Side-chain swaps in a nanobody against a UPF0033 domain protein

The starting design is a nanobody modelled with its CDR3 loop lying along an exposed strand of the target, a UPF0033 domain-containing protein from an unclassified Candidatus Bathyarchaeota archaeon. Residues are numbered sequentially along each chain, not by an antibody scheme. All structures and changes in binding here come from computation, not measurement.

Target sequence: MGDTQSKENVLDVRGTICPYPQLKTKVVLDKLGPGENLKILLDDRESANNIRIVIDQLGDTILETTDEDEEITMLIQKSKRDFKSSLKMKLSE

Starting nanobody sequence: EVQLVESGGGLVQTGDSLRLSCAASGSTLPPEAMAWFRQAPGKQRELVARVNSFGQTKYADFAKVRFTISRDTAKQTVYLQMSSLRPEDTAVYYCAVYSDSYRYWGQGTQVTVSS

A model of the two together, with the target as the first chain:
């Protein structure tokens, strides 16, 4: 490897409980630009289900979910068409 | 932006111990989690151990008995104490830090265990 440090959009909420995973997910997704991706690391299926609900409400897209022995990864893409998210943020203010 | 400095790798003999260190800087908040991964030639990078901000740990099966992960929150440093090293532990060991919705990788440190 070269000298350059590398980073990835990865939110690790393993070891946390409701409602932190979905709240943190929303905060992070609100900072992303249209079409940007976020990987979320989880260790419990209830949190994954709660996040699916949040993603659907925001109009973003789940590209992939893997679940191997309680290690869950969700790959989310921020909607390229941002008006639905803007409406929800406006109503919550 | 988080920057990582790894150290502690090297060439050792079967049965030896090594302690790897990884110091994180550039963030005002403690990382959500810190971890060690390793990658042997021709294999995928694999988790060795991780520890989160609550002190909860996870170990790969091969590491549960012989390796210990710990962190020093004051120094924002994660350690991997490796004992009873075997030739199959030969790999590049990578520090990973999860901070503010990013995962950062170190450059890796080579550990080579000779027969």
């Amino acid at each position: 490897m070269g000298d350059t440090q590398s980073k990835e959009n990865v939110l690790d909420v393993r070891g946390t409980i409701c409602p932190y995973p979905q709240l943190k997910t929303k905060v992070v997704l609100d900072k992303l630009g249209p079409g940007e991706n976020l990987k979320i690391l989880l260790d419990d299926r209830e949190s994954a289900n709660n996040i699916r609900i949040v993603i659907d409400q925001l109009g973003d897209t789940i590209l992939e979910t893997t679940d191997e022995d309680e290690e869950i990864t969700m790959l989310i893409q921020k909607s390229k068409r941002d008006f639905k998210s803007s409406l929800k943020m406006k109503l919550s203010e | 932006e988080v920057q990582l400095v790894e150290s502690g790798g090297g060439l050792v003999q079967t049965g030896d111990s090594l302690r790897l260190s990884c110091a994180a800087s550039g963030s005002t908040l403690p990382p959500e989690a810190m971890a060690w991964f390793r990658q042997a030639p021709g294999k995928q990078r694999e988790l060795v151990a991780r520890v989160n901000s609550f002190g909860q740990t996870k170990y790969a099966d091969f590491a549960k008995v012989r390796f210990t992960i710990s962190r020093d929150t004051a120094k924002q440093t994660v350690y991997l104490q490796m004992s009873s090293l075997r030739p199959e532990d030969t790999a590049v060991y990578y520090c990973a830090v999860y901070s503010d919705s990013y995962r950062y990788w170190g450059q890796g440190t080579q550990v080579t265990v000779s027969s």

Binder residues Ser101, Tyr102, Arg103 and Trp105 form backbone-to-backbone hydrogen bonds with target Val10, Glu8 and Ser6, much as neighbouring strands do in a sheet. From CDR2, binder Arg50 and Lys58 make salt bridges to target Glu71. At the binder's N-terminus, Glu1 pairs with target Lys7 and Leu4 shares a backbone hydrogen bond with target Gln5. This is the initial working design.

The first design is Ala33→Ser/Ser101→Ala. Binder Ala33, in CDR1, only grazes target Asp12, while Ser101 bonds to the backbone of target Val10 and rests against Leu11 and Val28. Predicted affinity increases, and both swaps enter the working design. Ala101 keeps the contacts serine had, and Ser33 adds a hydrogen bond to target Asp12. A small hydroxyl suits a neighbouring carboxylate, though this design alone cannot separate the swaps.

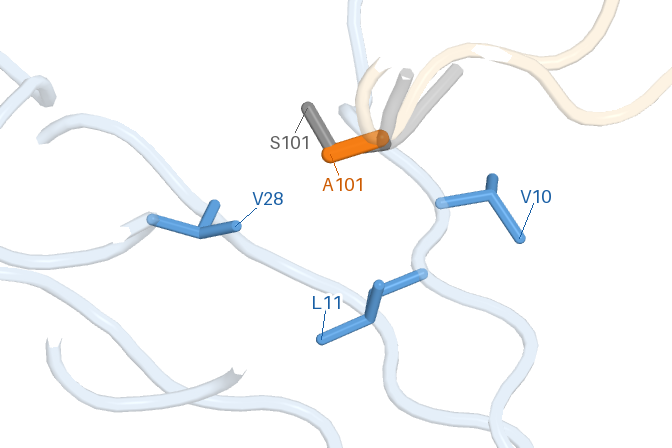
Ser101→Ala beside target Val10, Leu11 and Val28, with the old side chain gray, the new one orange and the target's residues blue. In every panel, a dashed line is a polar contact in that particular model; the text goes by what most predictions agree on, which may be fewer bonds.

Ala101→Ser restores the original residue where binder Ala101 meets target Val10, Leu11 and Val28. The variant is predicted to associate about as readily as the working design, which keeps alanine. The contacts are unchanged. Since either small residue serves here, the earlier gain probably comes from Ser33.

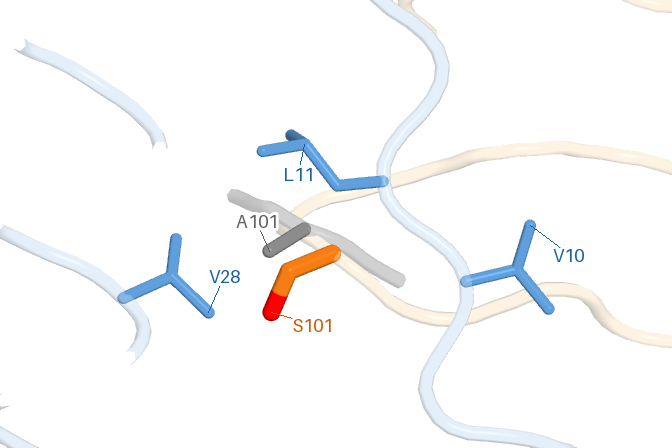
Ala101→Ser near target Val10, Leu11 and Val28.

Asn52→Asp alters a binder CDR2 residue that hydrogen-bonds to the backbone of target Arg14. Compared with the working design, it produces looser predicted binding and is dropped. Asp52 only brushes target Arg14 and Gly15, although binder Lys58 now also leans on target Glu71. An amide can donate a hydrogen bond to a backbone carbonyl and a carboxylate cannot, which may explain the loss.

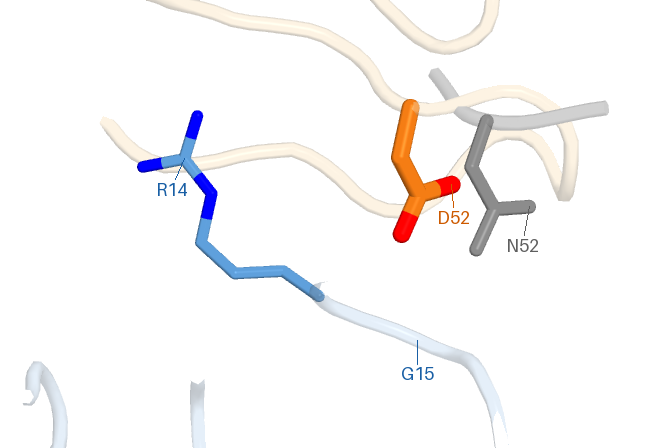
Asn52→Asp near target Arg14 and Gly15.

Ala101→Val enlarges the binder side chain facing target Leu11 and Val28, next to the backbone bond with Val10. This renders the binder far less sticky in the prediction, and alanine stays. No reliable bound arrangement emerges, so there are no new contacts to read. A branched side chain may fit poorly between the target's strand and helix.

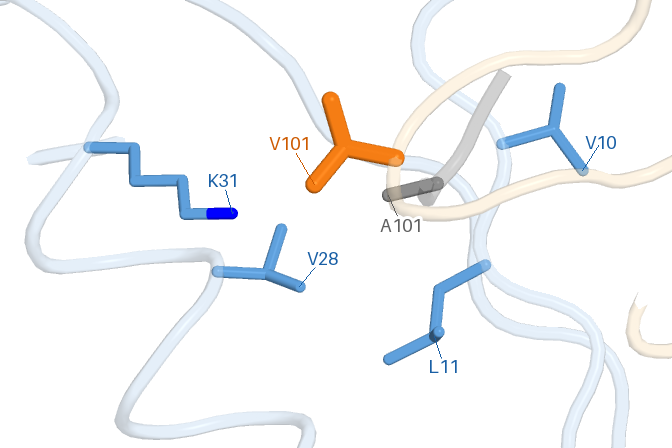
Ala101→Val with target Val10, Leu11, Val28 and Lys31.

Asn52→Ser/Tyr98→Arg changes the binder's link to the target Arg14 backbone and the CDR3 ring that lies over target Val10, Asp12 and Leu41. Predicted affinity falls sharply against the working design, and neither swap is kept. The model cannot place this variant with confidence. A charged, flexible arginine is plausibly a poor cover for valine and leucine, but the shorter residue at 52 could also be responsible.

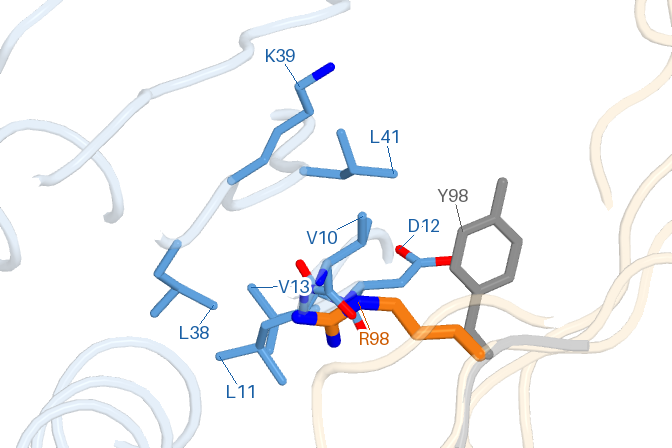
Tyr98→Arg, laid onto the earlier design's pose, among target Val10, Asp12, Lys39 and Leu41.

In Glu32→Asp/Ala101→Val, the outgoing binder glutamate lightly touches target Val10, Leu11, Asp12 and Lys24, and the alanine sits against Leu11 and Val28. The variant is expected to associate less readily than the working design and is set aside. Asp32 makes only glancing contact with target Asp12, Tyr20 and Lys24. Val101 holds the Val10 backbone bond and touches Val28, but loses Leu11. This fits the idea that valine sits awkwardly, though the contacts do not explain why the pair suffers less than valine alone.

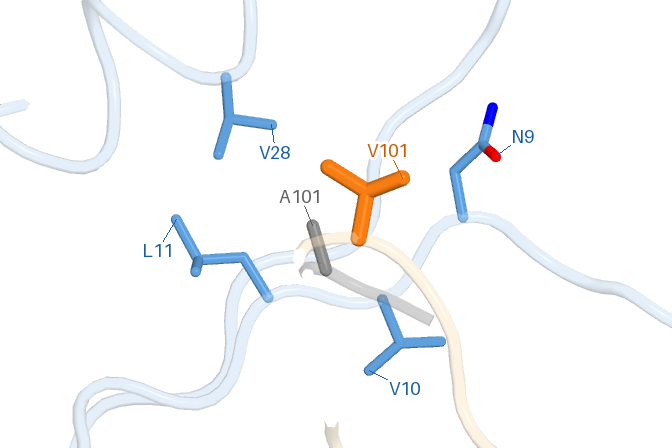
Ala101→Val beside target Asn9, Val10, Leu11 and Val28.

Arg50→Tyr replaces a binder CDR2 residue that forms a salt bridge with target Glu71 while lying against the like-charged Arg14. It produces looser computed binding than the working design, so arginine remains. Tyr50 still contacts target Arg14 and removes the charge conflict, but the salt bridge is gone. The attraction to Glu71 apparently outweighs that repulsion.

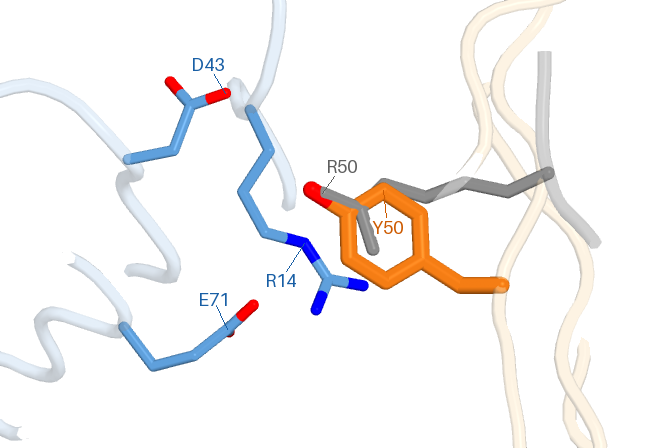
Arg50→Tyr with target Arg14, Asp43 and Glu71.

Gln56→Ile changes a binder CDR2 residue resting on Gly15, in a target loop. The swap makes the binder stickier in the model and joins the working design. Ile56 rests on the same glycine, and binder Asn52 gains a hydrogen bond to the Gly15 backbone. A less flexible, nonpolar side chain may settle better on this bare stretch of backbone and help position its neighbour.

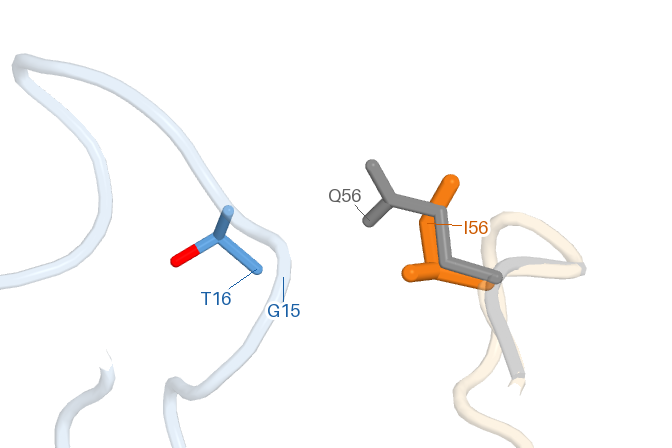
Gln56→Ile beside target Gly15 and Thr16.

Arg103→Glu reverses a charge in the binder's CDR3. The arginine engages target Glu8 through both a backbone bond and a salt bridge, touches Val10, and lies near the like-charged Lys39. Relative to the working design, predicted affinity drops steeply, and the swap is discarded. No dependable complex is obtained. Glutamate might suit target Lys39, but it would probably repel Glu8 right where the backbones pair.

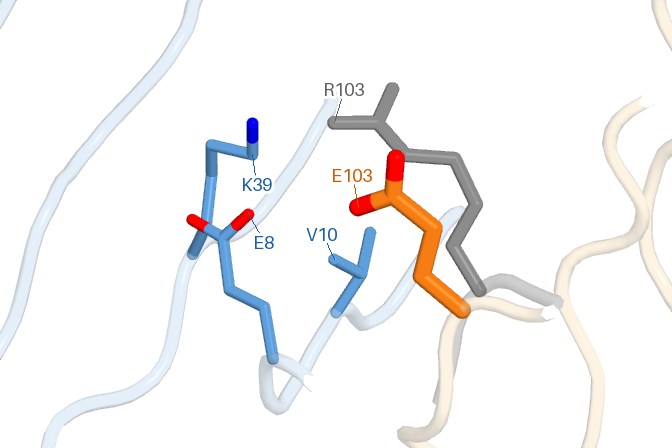
Arg103→Glu with target Glu8, Val10 and Lys39.

Ile56→Gly/Tyr98→Glu removes the binder side chain on target Gly15 and replaces the ring over target Val10, Asp12 and Leu41. This variant is predicted to associate far less readily, leaving the working design as it is. Its position on the target is uncertain. An acid beside Asp12 and a nonpolar patch is a likely liability, but its effect cannot be separated from the loss of isoleucine.

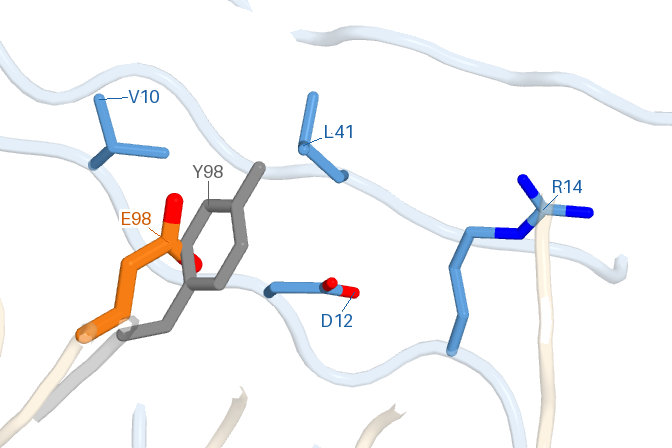
Tyr98→Glu with target Val10, Asp12, Arg14 and Leu41.

Tyr104→Asp exchanges a binder CDR3 ring that lies against target Lys7 for a short acid. Predicted binding is looser than in the working design, and tyrosine is retained. Despite its opposite charge, Asp104 finds no lasting partner, and the flanking backbone bonds, from binder Arg103 to target Glu8 and binder Trp105 to target Ser6, disappear. The ring seems to brace this end of the strand pairing.

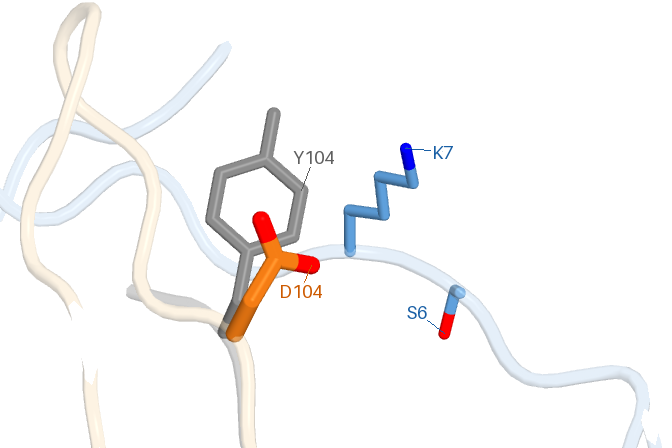
Tyr104→Asp near target Ser6 and Lys7.

Glu32→His/Phe54→Gly alters both CDR1 and CDR2. In the current working design, binder Glu32 has a salt bridge to target Lys24, and Phe54 leans on target Thr16. The pair renders the binder stickier by prediction, and both swaps are carried forward. His32 sits against target Asp12 and hydrogen-bonds to the backbone of Asp12 and Arg14. Binder Asp100 takes over the bridge to Lys24, and binder Trp105 gains a hydrogen bond to target Glu8.

Meanwhile, binder Gly54 makes no consistent contact, Asn52 loses its bonds to the target Arg14 and Gly15 backbone, and Ile56 leaves Gly15. The grip on this target loop thus shifts from CDR2 to CDR1. Histidine may be a better neighbour for Asp12 than an acid, and removing the phenyl ring may allow the shift, but neither swap is tested alone.

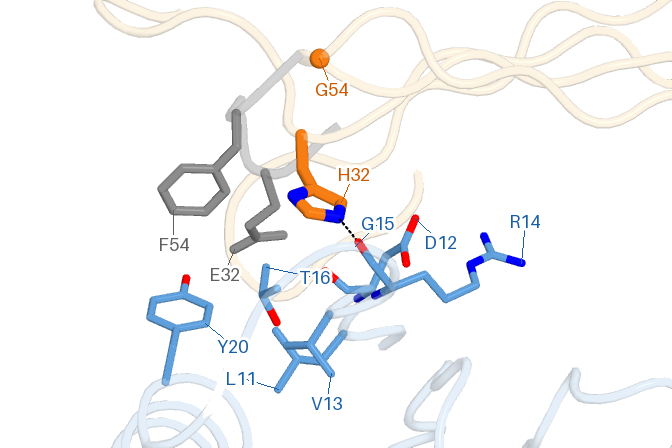
Glu32→His/Phe54→Gly near target Asp12, Arg14, Gly15 and Thr16.

His32→Asp replaces the binder ring that touches target Asp12 and bonds to the Asp12 and Arg14 backbone. Computed affinity decreases greatly from the working design, so histidine stays. Asp32 merely skims target Asp12 and Tyr20, and binder Asn52 recovers its bond to the Arg14 backbone without making up the difference. The likely costs are the lost histidine bonds and an acid placed next to an acid.

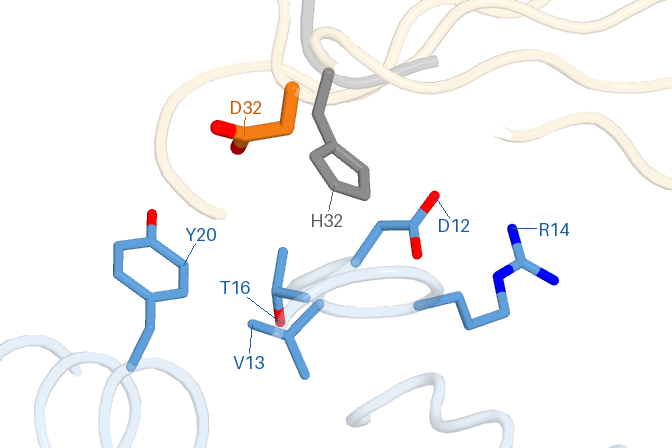
His32→Asp with target Asp12, Val13, Arg14 and Tyr20.

Tyr102→Phe removes the hydroxyl from a binder CDR3 residue that lies against target Lys7 and Asn9 and pairs with the Val10 backbone. The variant is expected to associate about as readily as the working design, which keeps tyrosine. Phe102 makes the same contacts, suggesting that the hydroxyl adds little here.

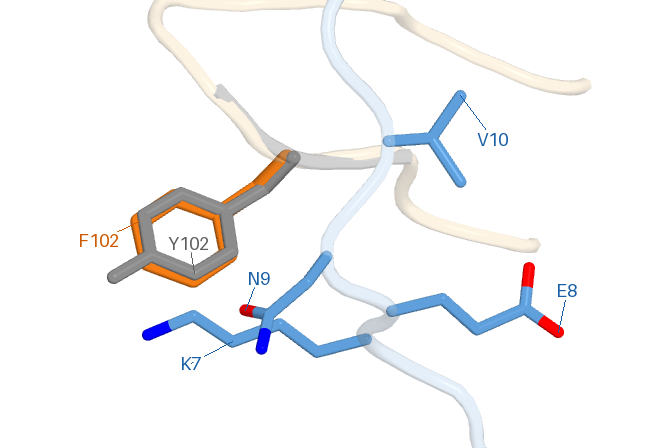
Tyr102→Phe along target Lys7, Glu8, Asn9 and Val10.

Tyr102→Arg puts a positive charge in place of that same binder ring beside target Lys7 and Asn9. It produces much looser predicted binding than the working design and is not adopted. The Val10 backbone bond survives, but the side-chain contacts vanish. So do the salt bridges from binder Glu1 and Asp100 to target Lys7 and Lys24, and the backbone bond from binder Arg103 to target Glu8. Losing the flat ring and bringing a like charge toward Lys7 probably unsettles the wider interface.

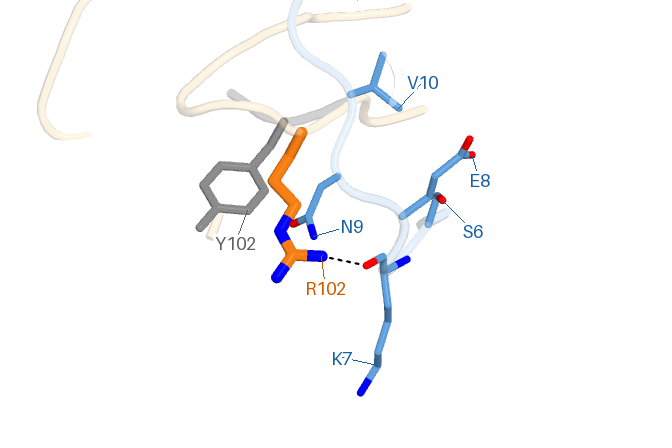
Tyr102→Arg along target Ser6, Lys7, Asn9 and Val10.

Tyr98→Phe/Tyr102→Phe strips the hydroxyls from the binder rings over target Val10, Asp12 and Leu41 and beside target Lys7 and Asn9. The binder becomes less sticky in the prediction, and the working design stands. Because Phe102 alone makes little difference, the loss probably traces to position 98. Both rings keep their contacts, which leaves the role of the Tyr98 hydroxyl unexplained.

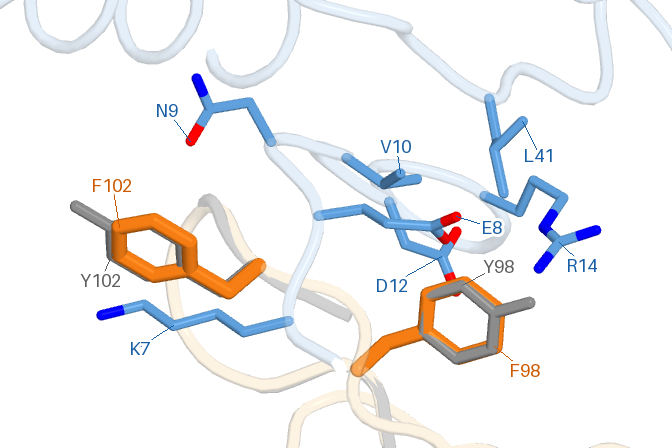
Tyr98→Phe/Tyr102→Phe with target Lys7, Asn9, Val10, Asp12 and Leu41.

The best design overall carries Glu32→His/Ala33→Ser/Phe54→Gly/Gln56→Ile/Ser101→Ala. It is predicted to bind far better than the starting nanobody, with moderate confidence in the modelled interface.

Final nanobody sequence: EVQLVESGGGLVQTGDSLRLSCAASGSTLPPHSMAWFRQAPGKQRELVARVNSGGITKYADFAKVRFTISRDTAKQTVYLQMSSLRPEDTAVYYCAVYSDAYRYWGQGTQVTVSS

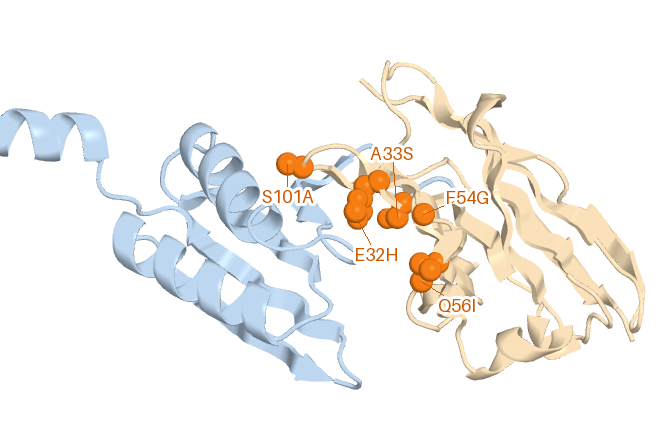
The whole final complex, with the target pale blue, the binder pale orange and the side chains that differ from the start as orange spheres.

For this target, the predictions favor a binder whose CDR3 pairs backbone to backbone with the stretch from target Ser6 to Val10, supported by well-matched side chains. Binder position 98 does best as tyrosine over Val10 and Leu41, and position 101 as a small alanine or serine facing Val28. Position 102 takes tyrosine or phenylalanine, and position 104 tyrosine, both against target Lys7. Binder Arg103 and Arg50 supply positive charge for target Glu8 and Glu71, even with like charges nearby.

Around target Asp12 and Arg14, the models prefer hydrogen-bond donors, namely histidine at binder position 32 and serine at 33. Isoleucine at 56 helps while CDR2 lies on Gly15, but its value after that contact is lost is untested, as is that of Gly54 alone. The predictions argue against aspartate at 32 or 52, valine at 101, loss of the positive charge at 50 or 103, and charged replacements for the CDR3 rings, even where an opposite charge on the target lies close by.